The nanobody covered a patch of an Actinomycetota haloacid dehalogenase formed by a helix, the loops at either end of it and the edge of a neighbouring loop. This surface mixed exposed backbone and nonpolar side chains with several charged groups.

Target sequence: MTTNKRALILDFDGTIIDTESPAYESTARIWTDYGVEFPTDWWLKGMGTDRKSTWVQELENRLGGVIDQDSVMGERQRIKNQLTEEQPVLPGVIELLDAAEQRGIATAIGSSSPHSWVDHHLKRVGLYERFSYVVCRDDVGGVSKPAPDVFLRALELLKVEAGSAAVVEDSPNGLKAALAAGIRTVVVPNPLVESLNFSGAFARYKSLDVLPAGELLDLVFGELN

Starting nanobody: QVQLVESGGALVQPGGSLRLSCAASGRISSSNPMRWYRQAPGKEREWVAYIDDDGSITLYEDSVKGRFTISRDDARNTVYLQMNSLKPEDTAVYYCAATDYSSRRFTYYWGQGTQVTVSS

Residues are numbered sequentially along each chain, not by an antibody scheme. Nothing was measured in the lab: every structure and every effect was a computed prediction. Each design made one replacement in the template, the best binder up to that point.

## Design 1: Tyr50

Isoleucine went in place of Tyr50, a CDR2 residue that lay against the target's Ala147 and Pro148. Introduced into the binder, it severely compromised predicted affinity. No reliable binding pose emerged, perhaps because a short, branched side chain could not cover the same surface as the ring.

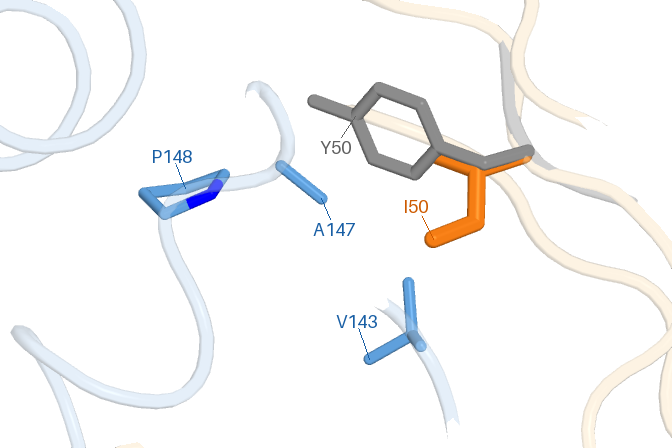
Isoleucine (orange) in place of Tyr50 (gray), laid onto the template's pose, with target Val143, Ala147 and Pro148 (blue). In every panel, a dashed line is a polar contact in that particular model; only those that persist from model to model count as bonds in the text.

## Design 2: Thr99

Leucine went in place of Thr99 in CDR3, which had no consistent contact with the target. For this replacement, predicted binding was higher, and the design became the template. Leucine just reached the target's Asp149 and Leu152, so it may have filled a gap beside the helix.

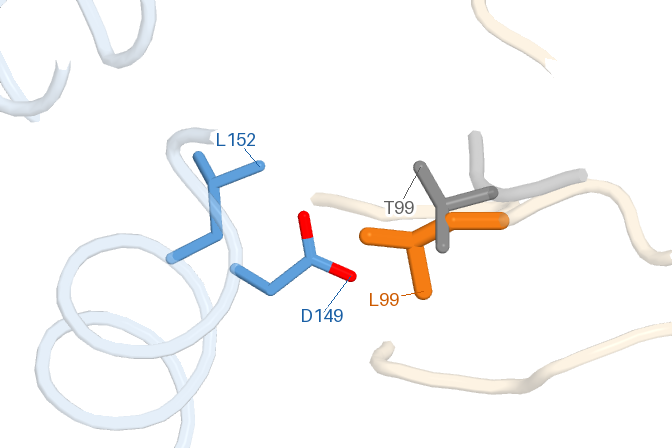
Leucine in place of Thr99, with target Asp149 and Leu152.

## Design 3: Leu59

Phenylalanine went in place of Leu59 in CDR2, which rested on the target's Asp50, Pro146 and Ala147. For modelled binding, the replacement was very harmful. The binder could not be placed with confidence, possibly because the ring was too bulky for the space between the target's loops.

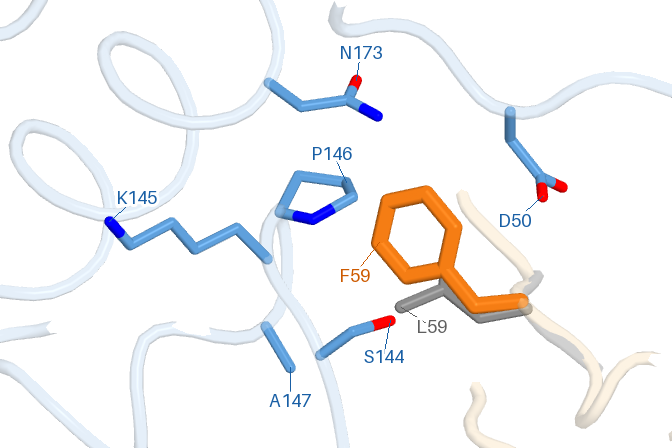
Phenylalanine in place of Leu59, laid onto the template's pose near target Asp50, Pro146 and Ala147.

## Design 4: Tyr101

Methionine went in place of Tyr101 in CDR3, which leaned on the target's Leu152. The predicted complex was much looser than with the template. Its geometry was uncertain, but a flexible chain may have been a poor substitute for a broad, rigid ring against leucine.

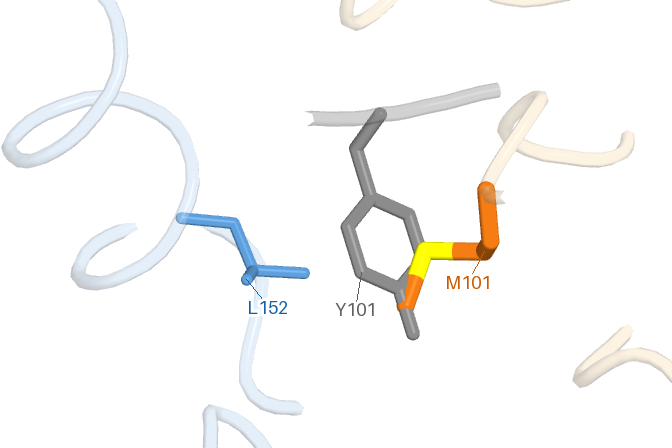
Methionine in place of Tyr101, laid onto the template's pose beside target Leu152.

## Design 5: Arg35

Asparagine went in place of Arg35 in CDR1, which formed a salt bridge with the target's Asp149. This variant was expected to bind far less tightly than the template. It had no dependable pose, probably because asparagine lacked both the charge and the reach to pair with the aspartate.

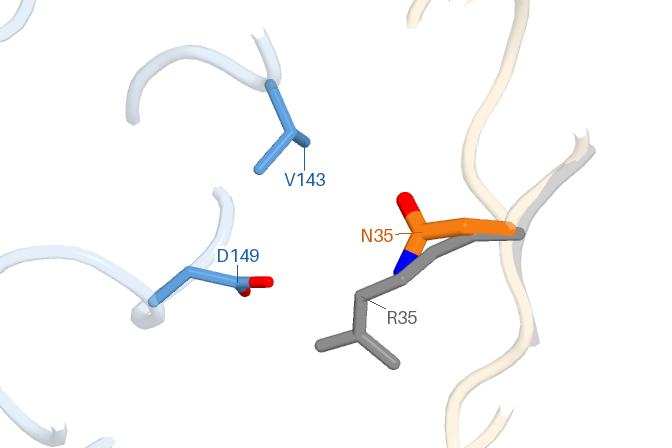
Asparagine in place of Arg35, laid onto the template's pose near target Val143 and Asp149.

## Design 6: Phe106

Glutamine went in place of Phe106 in CDR3, which lay along the target's helix at Asp149, Leu152, Arg153 and Glu156. The replacement gave a much poorer computed affinity. No clear pose remained, suggesting that a polar amide could not match the ring's packing on the nonpolar parts of those side chains.

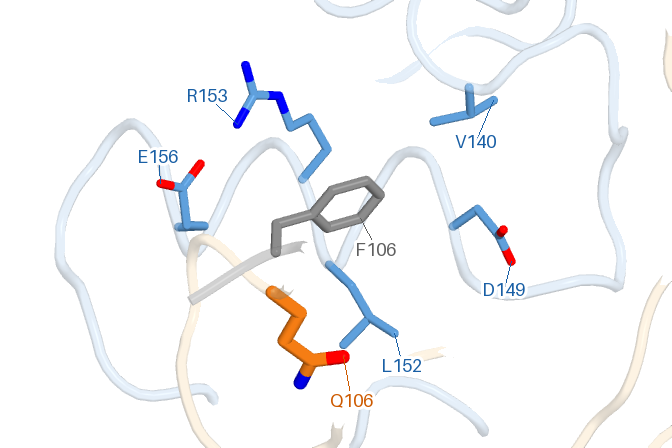
Glutamine in place of Phe106, laid onto the template's pose near target Asp149, Leu152, Arg153 and Glu156.

## Design 7: Tyr101

Leucine went in place of Tyr101, the ring against the target's Leu152. For this design, predicted binding was far lower. The binder's placement was unreliable, as with methionine, so hydrophobicity alone seemed insufficient. Neither replacement separated the role of the ring from that of its hydroxyl.

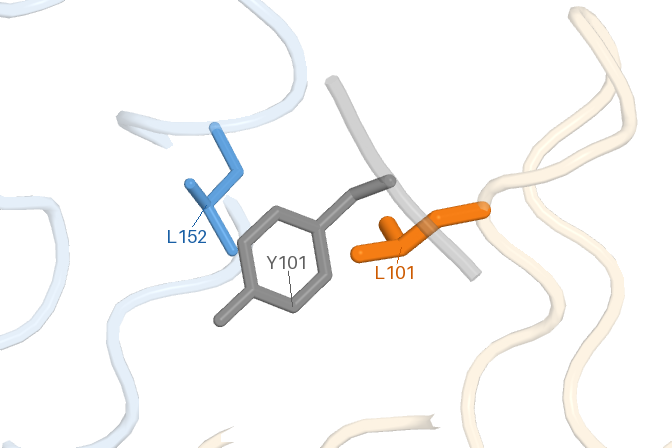
Leucine in place of Tyr101, with target Leu152.

## Design 8: Tyr108

Phenylalanine went in place of Tyr108 in CDR3, which hydrogen-bonded to the target's Asp149. The replacement did great harm to predicted binding. The new ring only grazed the target's Val140 and Asp149. Since just the hydroxyl had been removed, the lost hydrogen bond was the likely cause.

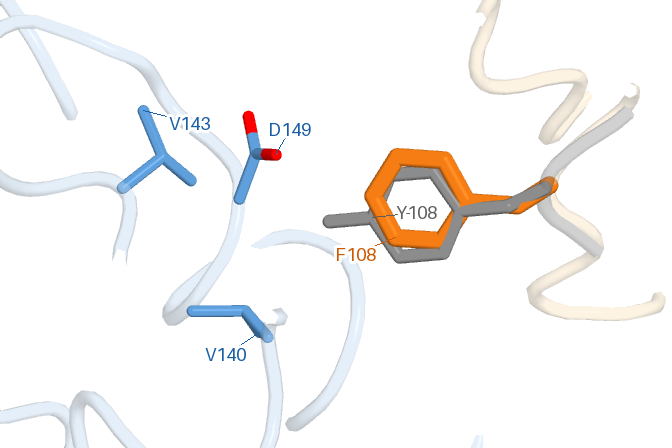
Phenylalanine in place of Tyr108, with target Val140, Val143 and Asp149.

## Design 9: Leu99

Serine went in place of Leu99, which lightly touched the target's Asp149 and Leu152. The modelled complex was far looser than with the template. No trustworthy pose was found. Leucine had now outperformed both threonine and serine, suggesting that nonpolar bulk mattered here despite little direct contact.

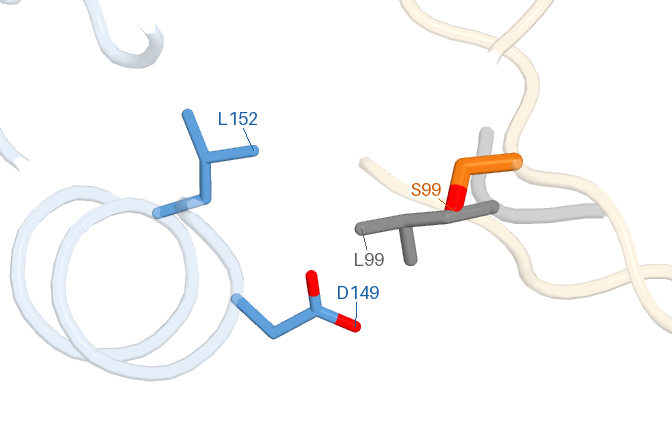
Serine in place of Leu99, laid onto the template's pose near target Asp149 and Leu152.

## Design 10: Arg105

Phenylalanine went in place of Arg105 in CDR3, which brushed the target's Glu156. The variant was predicted to bind more tightly and became the template, keeping Leu99. The ring also only brushed Glu156, while the binder's Leu59 lost contact with the target's Ala147. These contacts did not explain the gain, though the ring may have influenced the shape of CDR3.

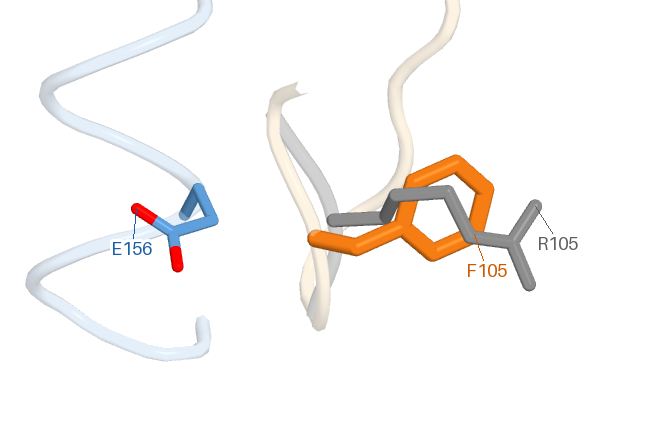
Phenylalanine in place of Arg105, with target Glu156.

## Design 11: Arg104

Glycine went in place of Arg104 in CDR3, which rested against the target's Lys159. Once in the binder, it compromised predicted affinity. Glycine scarcely reached the target's Glu156, and the binder's Ser103 lost its hydrogen bond and packing with the target's Glu161. Added flexibility may have unsettled this stretch of the loop.

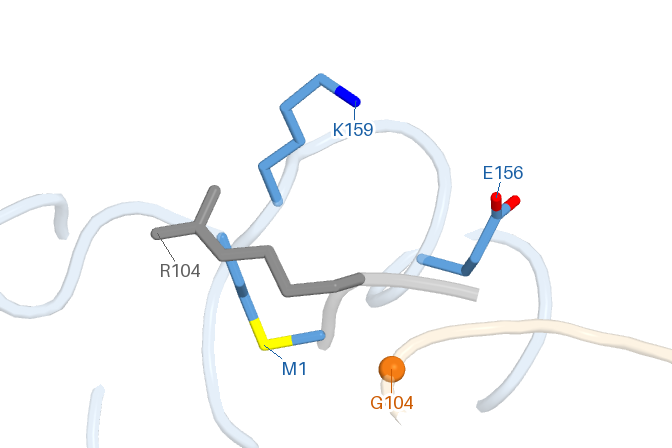
Glycine in place of Arg104, with target Glu156 and Lys159.

## Design 12: Phe105

Tyrosine went in place of Phe105, which made glancing contact with the target's Glu156. For this replacement, computed binding was steady, and the template kept phenylalanine. Tyrosine touched Glu156 just as faintly, so its hydroxyl apparently neither helped nor interfered.

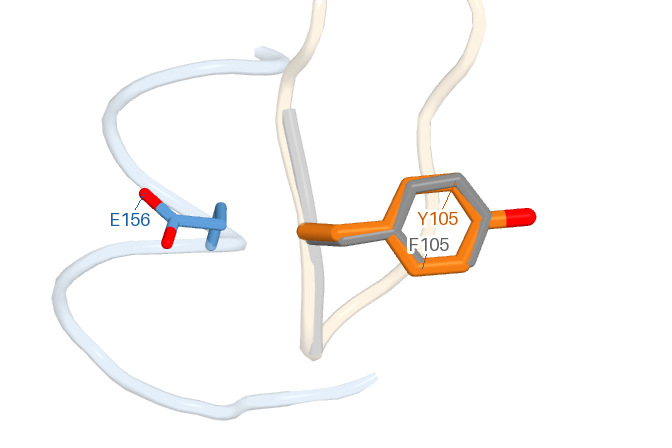
Tyrosine in place of Phe105, with target Glu156.

## Design 13: Tyr108

Phenylalanine in place of Tyr108 was tried on the template carrying Phe105, where the tyrosine still hydrogen-bonded to the target's Asp149. For predicted binding, it was again very harmful. The ring kept only marginal contact with Asp149, and the binder's Tyr50 and Ser103 let go of the target's Val143 and Glu161, respectively. The binder's Leu59 regained the target's Ala147, and its Arg104 formed a salt bridge with Glu161, but these apparently could not make up for the missing hydroxyl.

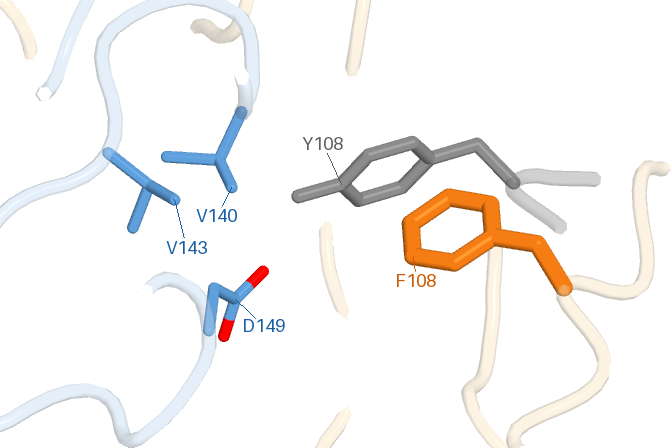
Phenylalanine in place of Tyr108, with target Val140, Val143 and Asp149.

## Design 14: Leu59

Phenylalanine went in place of Leu59, which in this template sat against the target's Asp50 and Pro146. The resulting complex was expected to be much looser. Once more there was no reliable pose, consistent with a space too tight for the ring in either template.

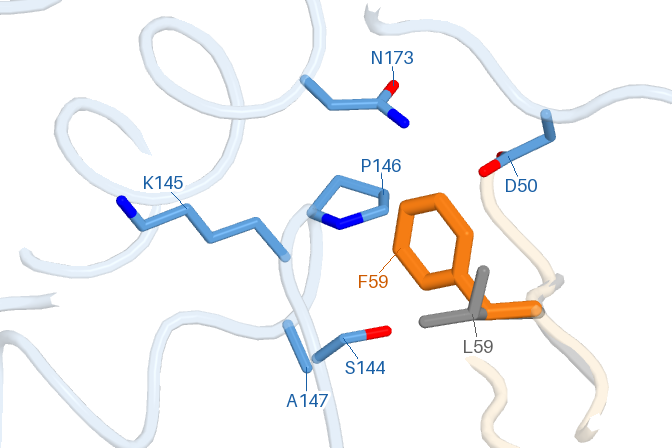
Phenylalanine in place of Leu59, laid onto the template's pose near target Asp50, Pro146 and Ala147.

## Design 15: Phe106

Serine went in place of Phe106, which now covered the target's Val140, Leu152, Arg153 and Glu156. This variant was predicted to bind far less tightly than the template. Its position on the target was uncertain, and so small a side chain probably left that patch unfilled.

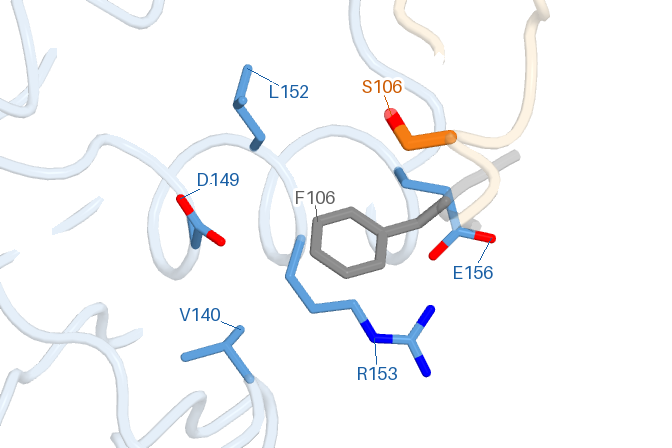
Serine in place of Phe106, laid onto the template's pose near target Val140, Leu152, Arg153 and Glu156.

## Design 16: Phe106

Lysine went in place of Phe106, the ring over the target's Val140, Leu152, Arg153 and Glu156. It gave a sharply reduced modelled affinity. No convincing pose formed. Lysine could in principle have paired with Glu156, but like glutamine and serine it lacked the broad nonpolar face this patch seemed to need.

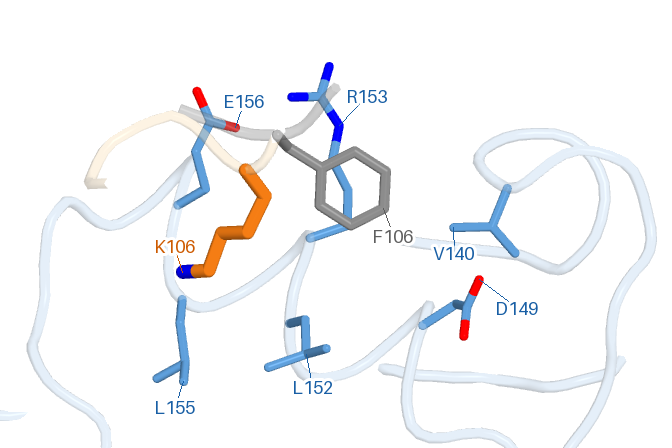
Lysine in place of Phe106, laid onto the template's pose near target Val140, Leu152, Arg153 and Glu156.

## Design 17: Phe105

Threonine went in place of Phe105, which skimmed the target's Glu156. For this design, predicted binding was lower. Threonine kept that faint contact, but the binder's Ser103 no longer packed against the target's Glu161. An aromatic residue may have supported the loop better than either threonine or arginine.

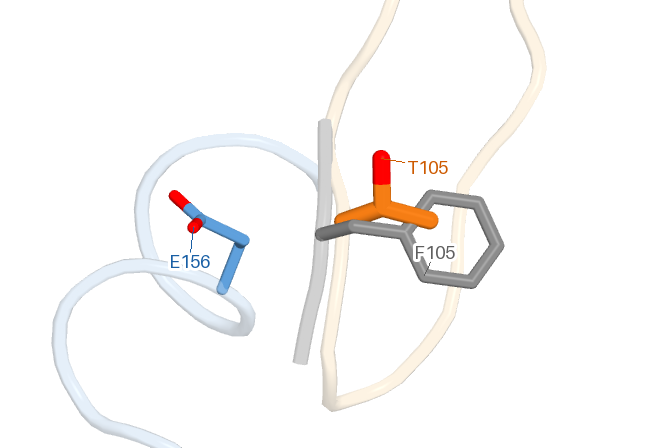
Threonine in place of Phe105, with target Glu156.

## What the predictions favored

Design 10 was the best overall, with leucine in place of Thr99 and phenylalanine in place of Arg105. Its predicted binding was far better than the starting nanobody's, and its interface was modelled with confidence.

Final nanobody: QVQLVESGGALVQPGGSLRLSCAASGRISSSNPMRWYRQAPGKEREWVAYIDDDGSITLYEDSVKGRFTISRDDARNTVYLQMNSLKPEDTAVYYCAALDYSSRFFTYYWGQGTQVTVSS

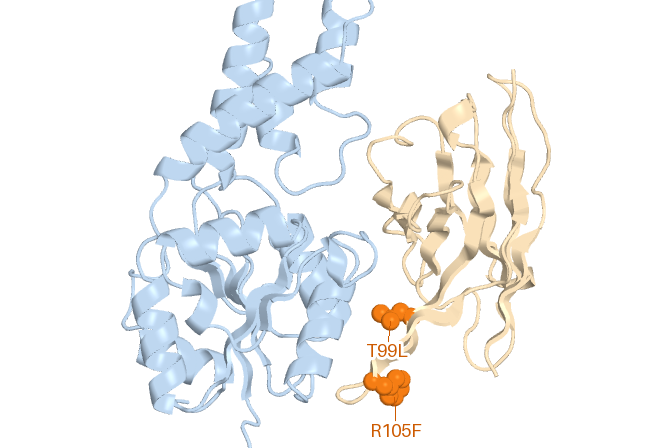
The final complex, with the target pale blue, the binder pale orange and the binder's Leu99 and Phe105 as orange spheres.

The predictions favored a binder that met the target's Asp149 with both a long, positive side chain, Arg35, and a hydroxyl, from Tyr108. Around these they favored aromatic rings: Tyr50 on the target's Val143, Ala147 and Pro148, Tyr101 on its Leu152, and Phe106 across its Val140 and helix face. The binder's framework residues Tyr37 and Trp47 hydrogen-bonded to the target's backbone at Val140 and Gly141, though neither was varied.

The gains came at binder positions that hardly touched the target, where leucine suited 99 and phenylalanine or tyrosine suited 105. The predictions argued against trading the contacting rings for non-aromatic side chains, removing either partner of the target's Asp149, enlarging the binder's Leu59 to phenylalanine, putting glycine at 104, or using small polar residues at 99 or 105.